Engineer: The target is a CopG family transcriptional regulator, or possibly one domain of it: MGSSPLSIRFDDAVLERLRRRASARDATASGWAQRLVDEGLRQQEFVGIVFRDGPSGRRAGLMGGPDVWEVVSAVRGSDQRGDAAIVAAARDLDLSVARVQTAVAYYGAHAEEIDAEIVENEIAADEALRAWRAQQQLLS

The starting binder is an antibody Fv: VH: QVQLVQSGAEVKKPGASVKVSCKAFGYTSTNYFMHWVRQAPGQGLEWVGWILLSKGLTRYAQKFQGRVTMTRDTSISTAYMELSRLRSDDTAVYYCARFEGGLFSGFASWGQGTMVTVSS VL: DIQMTQSPSSVSASVGDRVTIACQASQYISFFLNWYQQRPGKAPQLLIYAADILQSGVPSRFSGSGSGTDFTLTINSLQPEDFATYYCQQIFRFIYTFGGGTKLEIK

Structure prediction before any mutation:
Amino acid sequence: MGSSPLSIRFDDAVLERLRRRASARDATASGWAQRLVDEGLRQQEFVGIVFRDGPSGRRAGLMGGPDVWEVVSAVRGSDQRGDAAIVAAARDLDLSVARVQTAVAYYGAHAEEIDAEIVENEIAADEALRAWRAQQQLLS
Amino acid sequence: QVQLVQSGAEVKKPGASVKVSCKAFGYTSTNYFMHWVRQAPGQGLEWVGWILLSKGLTRYAQKFQGRVTMTRDTSISTAYMELSRLRSDDTAVYYCARFEGGLFSGFASWGQGTMVTVSS
Amino acid sequence: DIQMTQSPSSVSASVGDRVTIACQASQYISFFLNWYQQRPGKAPQLLIYAADILQSGVPSRFSGSGSGTDFTLTINSLQPEDFATYYCQQIFRFIYTFGGGTKLEIK
């Protein structure tokens, strides 16, 4: 039920690289290692998914393509259901159906993570629109 | 399997505030939404709002704007709902609830409910 | 906020009957509609999500249909344990609302 500790002895060169990269992110070496292991396992489970940093933090994305949340947003916003929604999203995003299916599969396993990213994007867009409208009212 | 455990019943006077807690067990991520739903005696369900525990972002039903505040303590996996300027028609059972699975599922996990009674 | 209108507010039916409950949204919600059953003194229980998908453990006599704005819950061959209040809920665009409820009375 709870987690058990795992002790790992790294080669010195690997440990130094880990510490350097963790420090660059203001993270502990153990915290960053834990995250990298989880991400690595997920990449094995969902071939074609990568993790990358962006202005809004570290997110899952399609290698050479959009973030998973963007693909899922397109599928959710479709007026189609099931396979038709996947086909429509693939067309709209210029992706193969297989790559959209990969993003949807990742969503099935990590839905709360992706839902939070979609909501964050919607809130940011609303705030930007509100700020723009305030500027227009001041300048009128 | 997630269990949601809420704080105990409250009796309040009109004009006071109440703060109800909901602790989640069996879940290790903070990247999820906690919803609050209330039900006055003999009445239907009303959605009050949600909080995203990881970020503290909230959305409230229009009816509760300005009177409800949702917060959380990430260190203990606990969400809170505070309702201010209480009136007698705020007498209700307040539930916390959450989705399991994602946007295409519904509230599959519910707390036991917290009775809030507002009387003079 | 999106308004959800349920009808009828109550219905009396006999064991074995087919019962239909309607739910109408004030604007387009695609298939983002759930149905709940609430027995007296209990928290609600999810029956159907995504308009027509049965939650695990829900008997096949329950079914949902509809999309857009008009949705229906159907109970085929009503059983005594189906005596409860039923609620629809929309989950479109992260603001959630419930219908007013339909009380099903066995008679």

Where does it sit?

Analyst: Across an acidic helical stretch, from target Glu112 to Asp126, and a patch running from Arg76 through a loop to Arg81. Numbering is sequential along each chain; binder residues are marked heavy or light, and all others are the target's. Every structure and shift in binding here is computed, not measured.

Engineer: The first mutant has glutamine in place of heavy Phe104, which rests against Tyr107, and tryptophan in place of light Asp52, which forms a salt bridge with Arg81. How is it predicted to fare against the parent sequence, our best so far?

Analyst: Far worse, with no reliable placement on the target. Losing both an aromatic contact and a charge pair could explain it, but their effects cannot be separated.

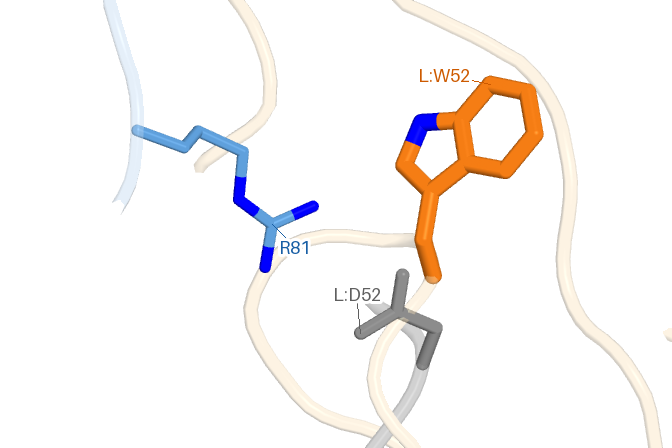
Tryptophan in place of light Asp52 near Arg81, laid onto the parent's pose, with the old side chain gray, the new one orange and target residues blue. Dashes in these pictures mark polar contacts in a single prediction; the discussion ignores those that don't recur across predictions.

Engineer: Take proline in place of heavy Tyr32, which touches Glu112, and serine in place of light Phe32, which touches Arg76. Is predicted binding up, down or flat?

Analyst: Flat, so the parent stays. Proline still meets Glu112, while serine has no lasting partner. Heavy Arg98 loses its salt bridge to Glu112 as light Arg93 gains one to Glu122, so losses and gains may cancel.

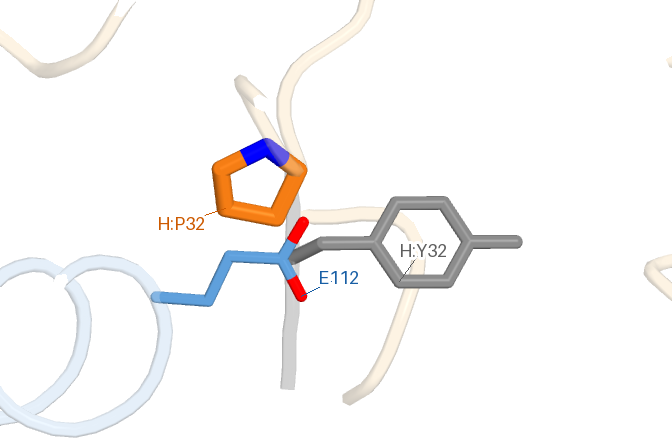
Proline in place of heavy Tyr32, with Glu112.

Engineer: What about just asparagine in place of light Phe32, the ring against Arg76? Is that a stronger or weaker predicted binder?

Analyst: A stronger one in the predictions, and it becomes the parent sequence. Asparagine only grazes Arg76, so no new contact explains the gain. A small polar group may suit this charged patch better than a ring.

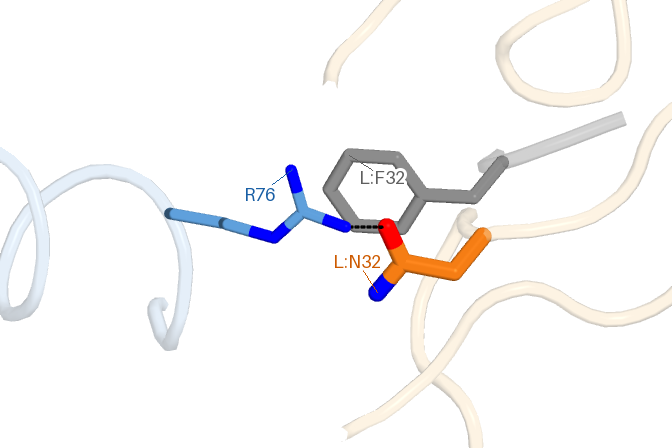
Asparagine in place of light Phe32, with Arg76.

Engineer: Next come asparagine in place of light Ile91, now just brushing Arg76, and methionine in place of light Phe94, which lies against Ile118, Val119 and Glu122. How does that fare?

Analyst: It is predicted to fare better, and both changes carry forward. Asparagine finds no steady partner. Methionine keeps Val119 and Glu122, and its backbone hydrogen-bonds to Glu122. Heavy Leu103 reaches Ile118 and light Tyr28 bonds to the backbone of Gly77 and Ser78, although heavy Tyr27 leaves Glu112. A flexible side chain may let the loops settle, but neither change earns the credit alone.

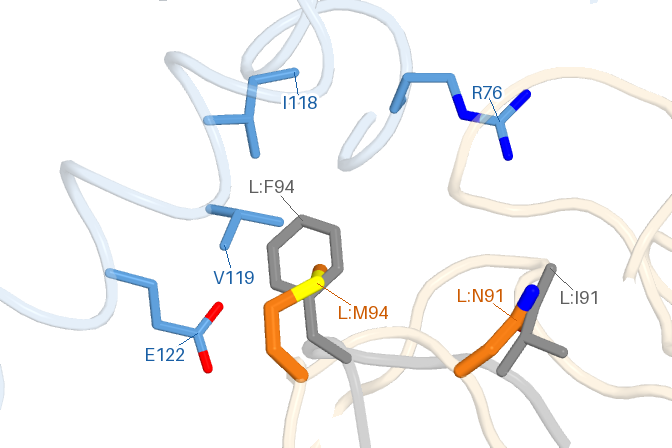
Methionine in place of light Phe94 and asparagine in place of light Ile91, with Arg76, Ile118, Val119 and Glu122.

Engineer: Now proline in place of heavy Tyr32, still against Glu112, with histidine in place of light Phe92, which skims Gly77 and Glu122. Up, down or flat?

Analyst: Predicted binding is sharply down. Proline keeps Glu112 and histidine grazes Arg76, but the bonds from light Tyr28 to Gly77 and light Met94 to Glu122 disappear. This proline was tolerated earlier, so the histidine, the pairing or the altered parent may be responsible.

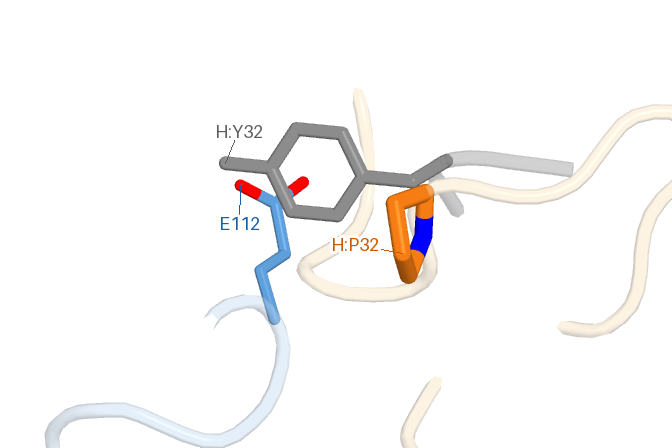
Proline in place of heavy Tyr32, beside Glu112.

Engineer: Consider proline in place of heavy Leu103, which nestles against Asp115, Ile118 and Val119 and bonds to Asp115 through its backbone. Stronger or weaker?

Analyst: Predicted to be much weaker, with no trustworthy bound arrangement. Proline lacks an amide hydrogen and restricts the backbone, so it probably breaks that bond and distorts the third heavy-chain loop.

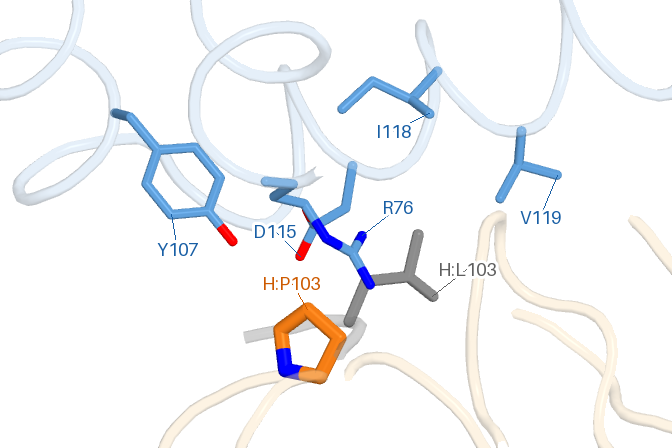
Proline in place of heavy Leu103, with Arg76, Tyr107, Asp115, Ile118 and Val119.

Engineer: How does a mutant fare with serine in place of heavy Asn31, currently without a stable contact, and arginine in place of light Ile95, which scarcely reaches Glu122?

Analyst: Better, by prediction, and both join the parent sequence. Neither new residue makes more contact than the old one, but heavy Leu52 now meets Ala116 and heavy Ser54 hydrogen-bonds to Glu112. Positive charge near the acidic helix might help, though the direct contacts do not explain the gain.

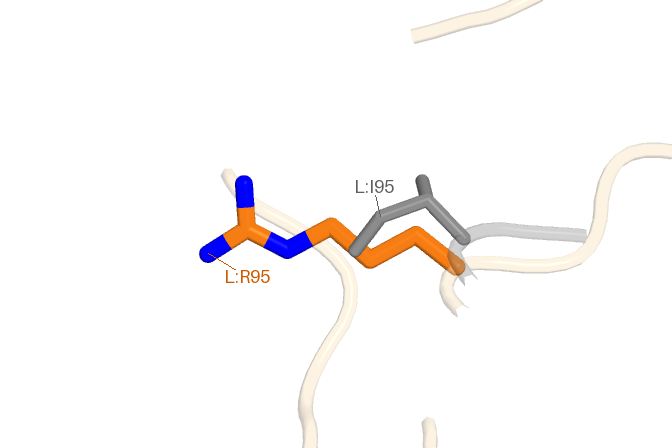
Arginine in place of light Ile95, with no target residue close enough to draw.

Engineer: Try serine in place of light Asn32, which now bonds to the backbone of Arg76, and methionine in place of light Phe92, which covers Gly77 and bonds to Arg76 through its own backbone. Up, down or flat?

Analyst: Far down in the predictions. Both new residues only brush Arg76, methionine hardly meets Gly77, and heavy Tyr32 stops leaning on Asp115. Serine may be too short for asparagine's bond, although methionine could share the blame.

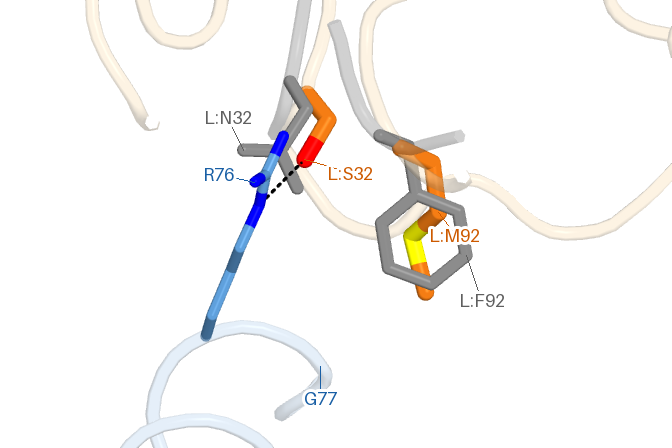
Methionine in place of light Phe92 and serine in place of light Asn32, with Arg76 and Gly77.

Engineer: Does arginine in place of heavy Glu100, which has no steady target partner, make a stronger or weaker binder?

Analyst: A much weaker predicted binder. Arginine finds no partner either. Heavy Leu57 gains Glu120, but heavy Tyr32 loses Asp115 and heavy Phe104 loses Val72. The glutamate may support the loop's shape, and added positive charge is evidently no general recipe here.

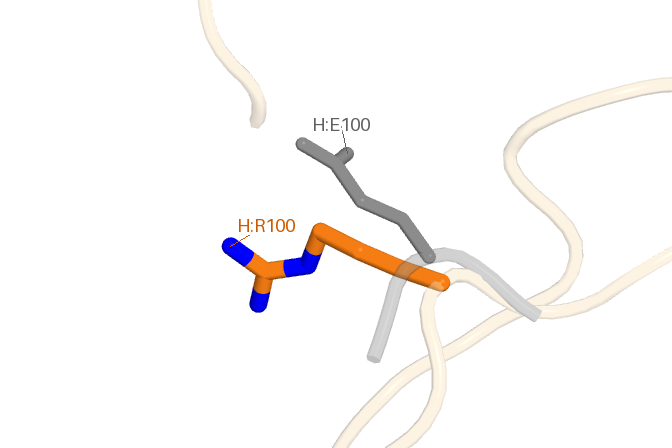
Arginine in place of heavy Glu100, with the old binder laid onto the new pose and no target residue near enough to draw.

Engineer: Suppose histidine goes in place of both light Tyr28, bonded to the backbone of Gly77, Ser78 and Asp79, and light Phe92, contacting Arg76 and Gly77. How does that fare?

Analyst: About equally in the predictions, so neither is kept. Light His28 bonds to Asp79, light His92 retains the backbone bond to Arg76, and light Asn32 settles against Arg76. Those contacts may compensate, and histidine at light 92 is tolerable in this setting.

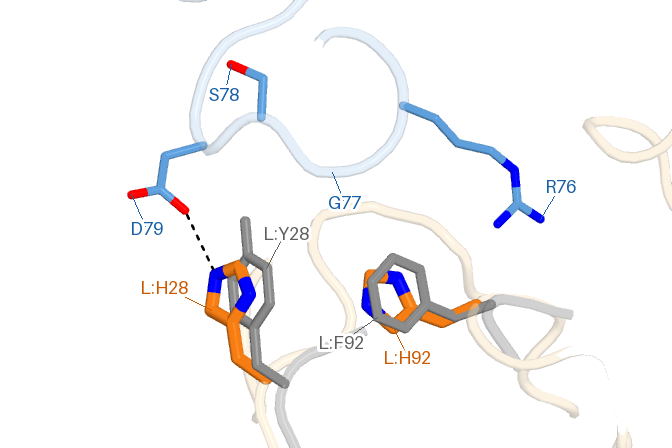
Histidine in place of light Tyr28 and light Phe92, with Arg76, Gly77, Ser78 and Asp79.

Engineer: Next is tyrosine in place of heavy Ser54, bonded to Glu112, with histidine in place of light Arg93, salt-bridged to Glu122 and Asp126. Up, down or flat?

Analyst: Computed binding is down. Tyrosine lies against Glu112 and Ala116 without the hydrogen bond, and histidine offers only a hydrogen bond to Glu122. Being mostly neutral, histidine probably serves those acids poorly, though either change could contribute.

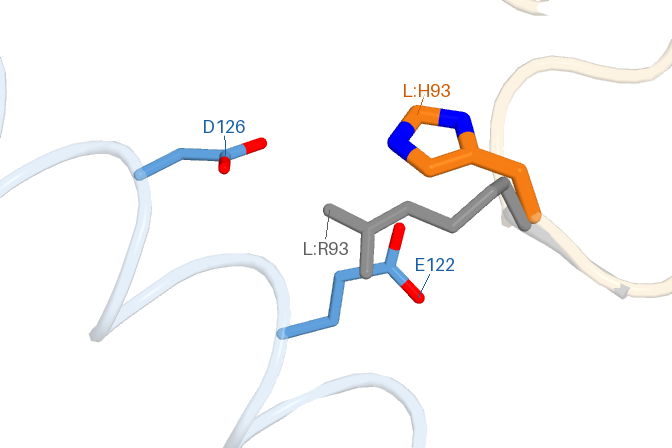
Histidine in place of light Arg93, with Glu122 and Asp126.

Engineer: And valine in place of heavy Leu57, which touches Ile123, with aspartate in place of light Phe92, at Arg76 and Gly77? Stronger or weaker?

Analyst: Predicted to be far weaker, with a placement too uncertain to read contacts from. Valine may fall short of Ile123, and aspartate may be costly to bury where a ring sat.

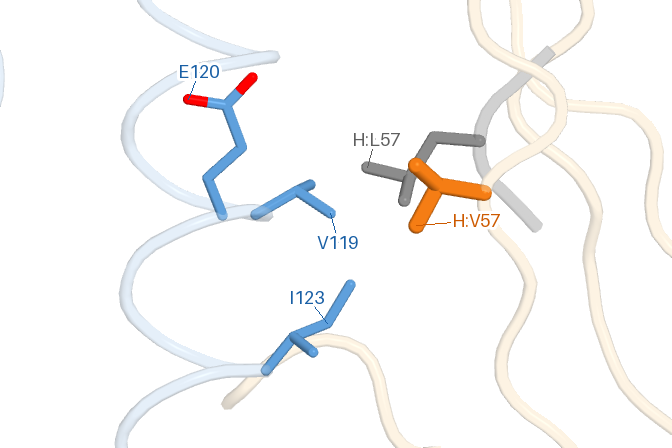
Valine in place of heavy Leu57, with Val119, Glu120 and Ile123.

Engineer: Put tryptophan in place of heavy Phe33, against Val119, and lysine in place of heavy Arg59, which touches Ile123 and pairs with Asp126. How does it fare?

Analyst: Much worse, as modelled. Tryptophan touches Asp115 as well as Val119, while lysine hardly reaches Asp126. Light Met94 gains contacts, but heavy Tyr32 loses Asp115 and heavy Leu103 loses Val119. Crowding by the larger ring and the missing salt bridge are both plausible causes.

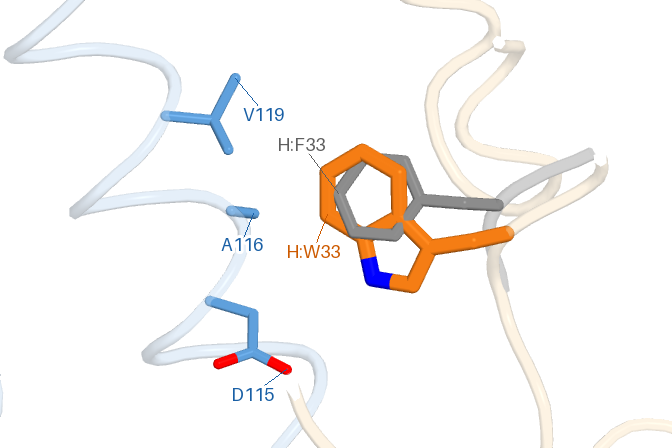
Tryptophan in place of heavy Phe33, with Asp115, Ala116 and Val119.

Engineer: What of phenylalanine in place of heavy Tyr32, which touches Glu112 and bonds to Asp115, and lysine in place of heavy Leu103, at Asp115, Ile118 and Val119? Up, down or flat?

Analyst: Predicted binding falls steeply. Phenylalanine keeps only Glu112. Lysine leaves the leucine's partners and bonds to Tyr107 and the backbone of Arg76, bringing its charge close to that arginine's. Repulsion, lost hydrophobic contact and the missing tyrosine hydroxyl may all matter.

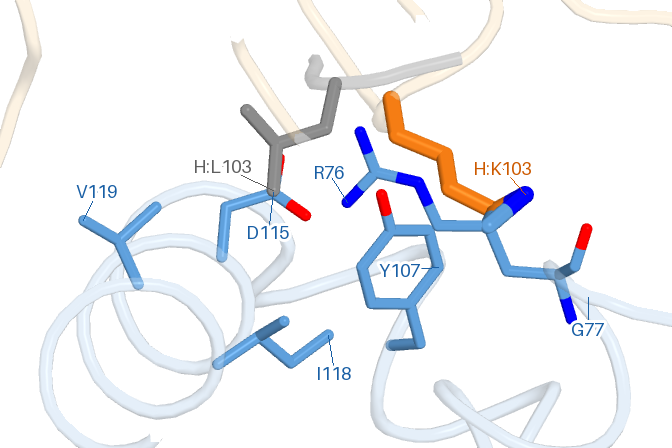
Lysine in place of heavy Leu103, with Arg76, Tyr107, Asp115, Ile118 and Val119 among the residues drawn.

Engineer: Take glutamine in place of both light Ala50, whose backbone bonds to Arg81, and light Asp52, salt-bridged to it. Stronger or weaker?

Analyst: Neither; predicted binding is about equivalent, and the parent stays. Light Gln50 keeps the backbone bond and light Gln52 rests against Arg81, suggesting that this salt bridge is replaceable.

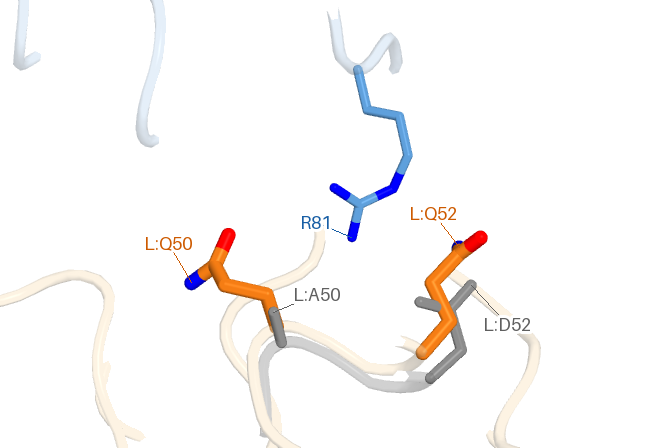
Glutamine in place of light Ala50 and light Asp52, with Arg81.

Engineer: Which design comes out best overall?

Analyst: The one carrying heavy Ser31 and light Asn32, Asn91, Met94 and Arg95. It is predicted to bind far better than the start, with a confidently modelled interface: VH: QVQLVQSGAEVKKPGASVKVSCKAFGYTSTSYFMHWVRQAPGQGLEWVGWILLSKGLTRYAQKFQGRVTMTRDTSISTAYMELSRLRSDDTAVYYCARFEGGLFSGFASWGQGTMVTVSS VL: DIQMTQSPSSVSASVGDRVTIACQASQYISFNLNWYQQRPGKAPQLLIYAADILQSGVPSRFSGSGSGTDFTLTINSLQPEDFATYYCQQNFRMRYTFGGGTKLEIK

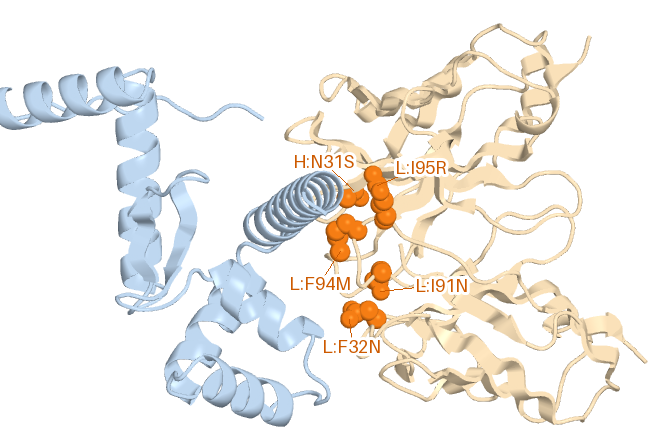
The final complex, with the target pale blue, the binder pale orange and side chains that differ from the start as orange spheres.

Engineer: So what does this target want from a binder?

Analyst: The predictions favor a hydrophobic center: heavy Leu103 against Ile118 and Val119, with its backbone free to bond to Asp115; heavy Phe33, heavy Trp50 and flexible light Met94 around Val119; and aromatic heavy Phe104 against Val72, Arg76 and Tyr107.

Along the acidic helix, they favor hydroxyls at heavy Tyr32 and Ser54, and positive partners: heavy Lys55 for Glu120, heavy Arg59 for Asp126, and light Arg93 for Glu122 and Asp126. From Arg76 to Asp79, they favor hydrogen bonds to the target's backbone from light Tyr28, Ser30 and Asn32, with a ring at light 92.

They argue most directly against proline at heavy 103 and arginine at heavy 100. Less certainly, because those changes come in pairs, they discourage lysine at heavy 103, extra bulk at heavy 33 and giving up the arginines that face Asp126.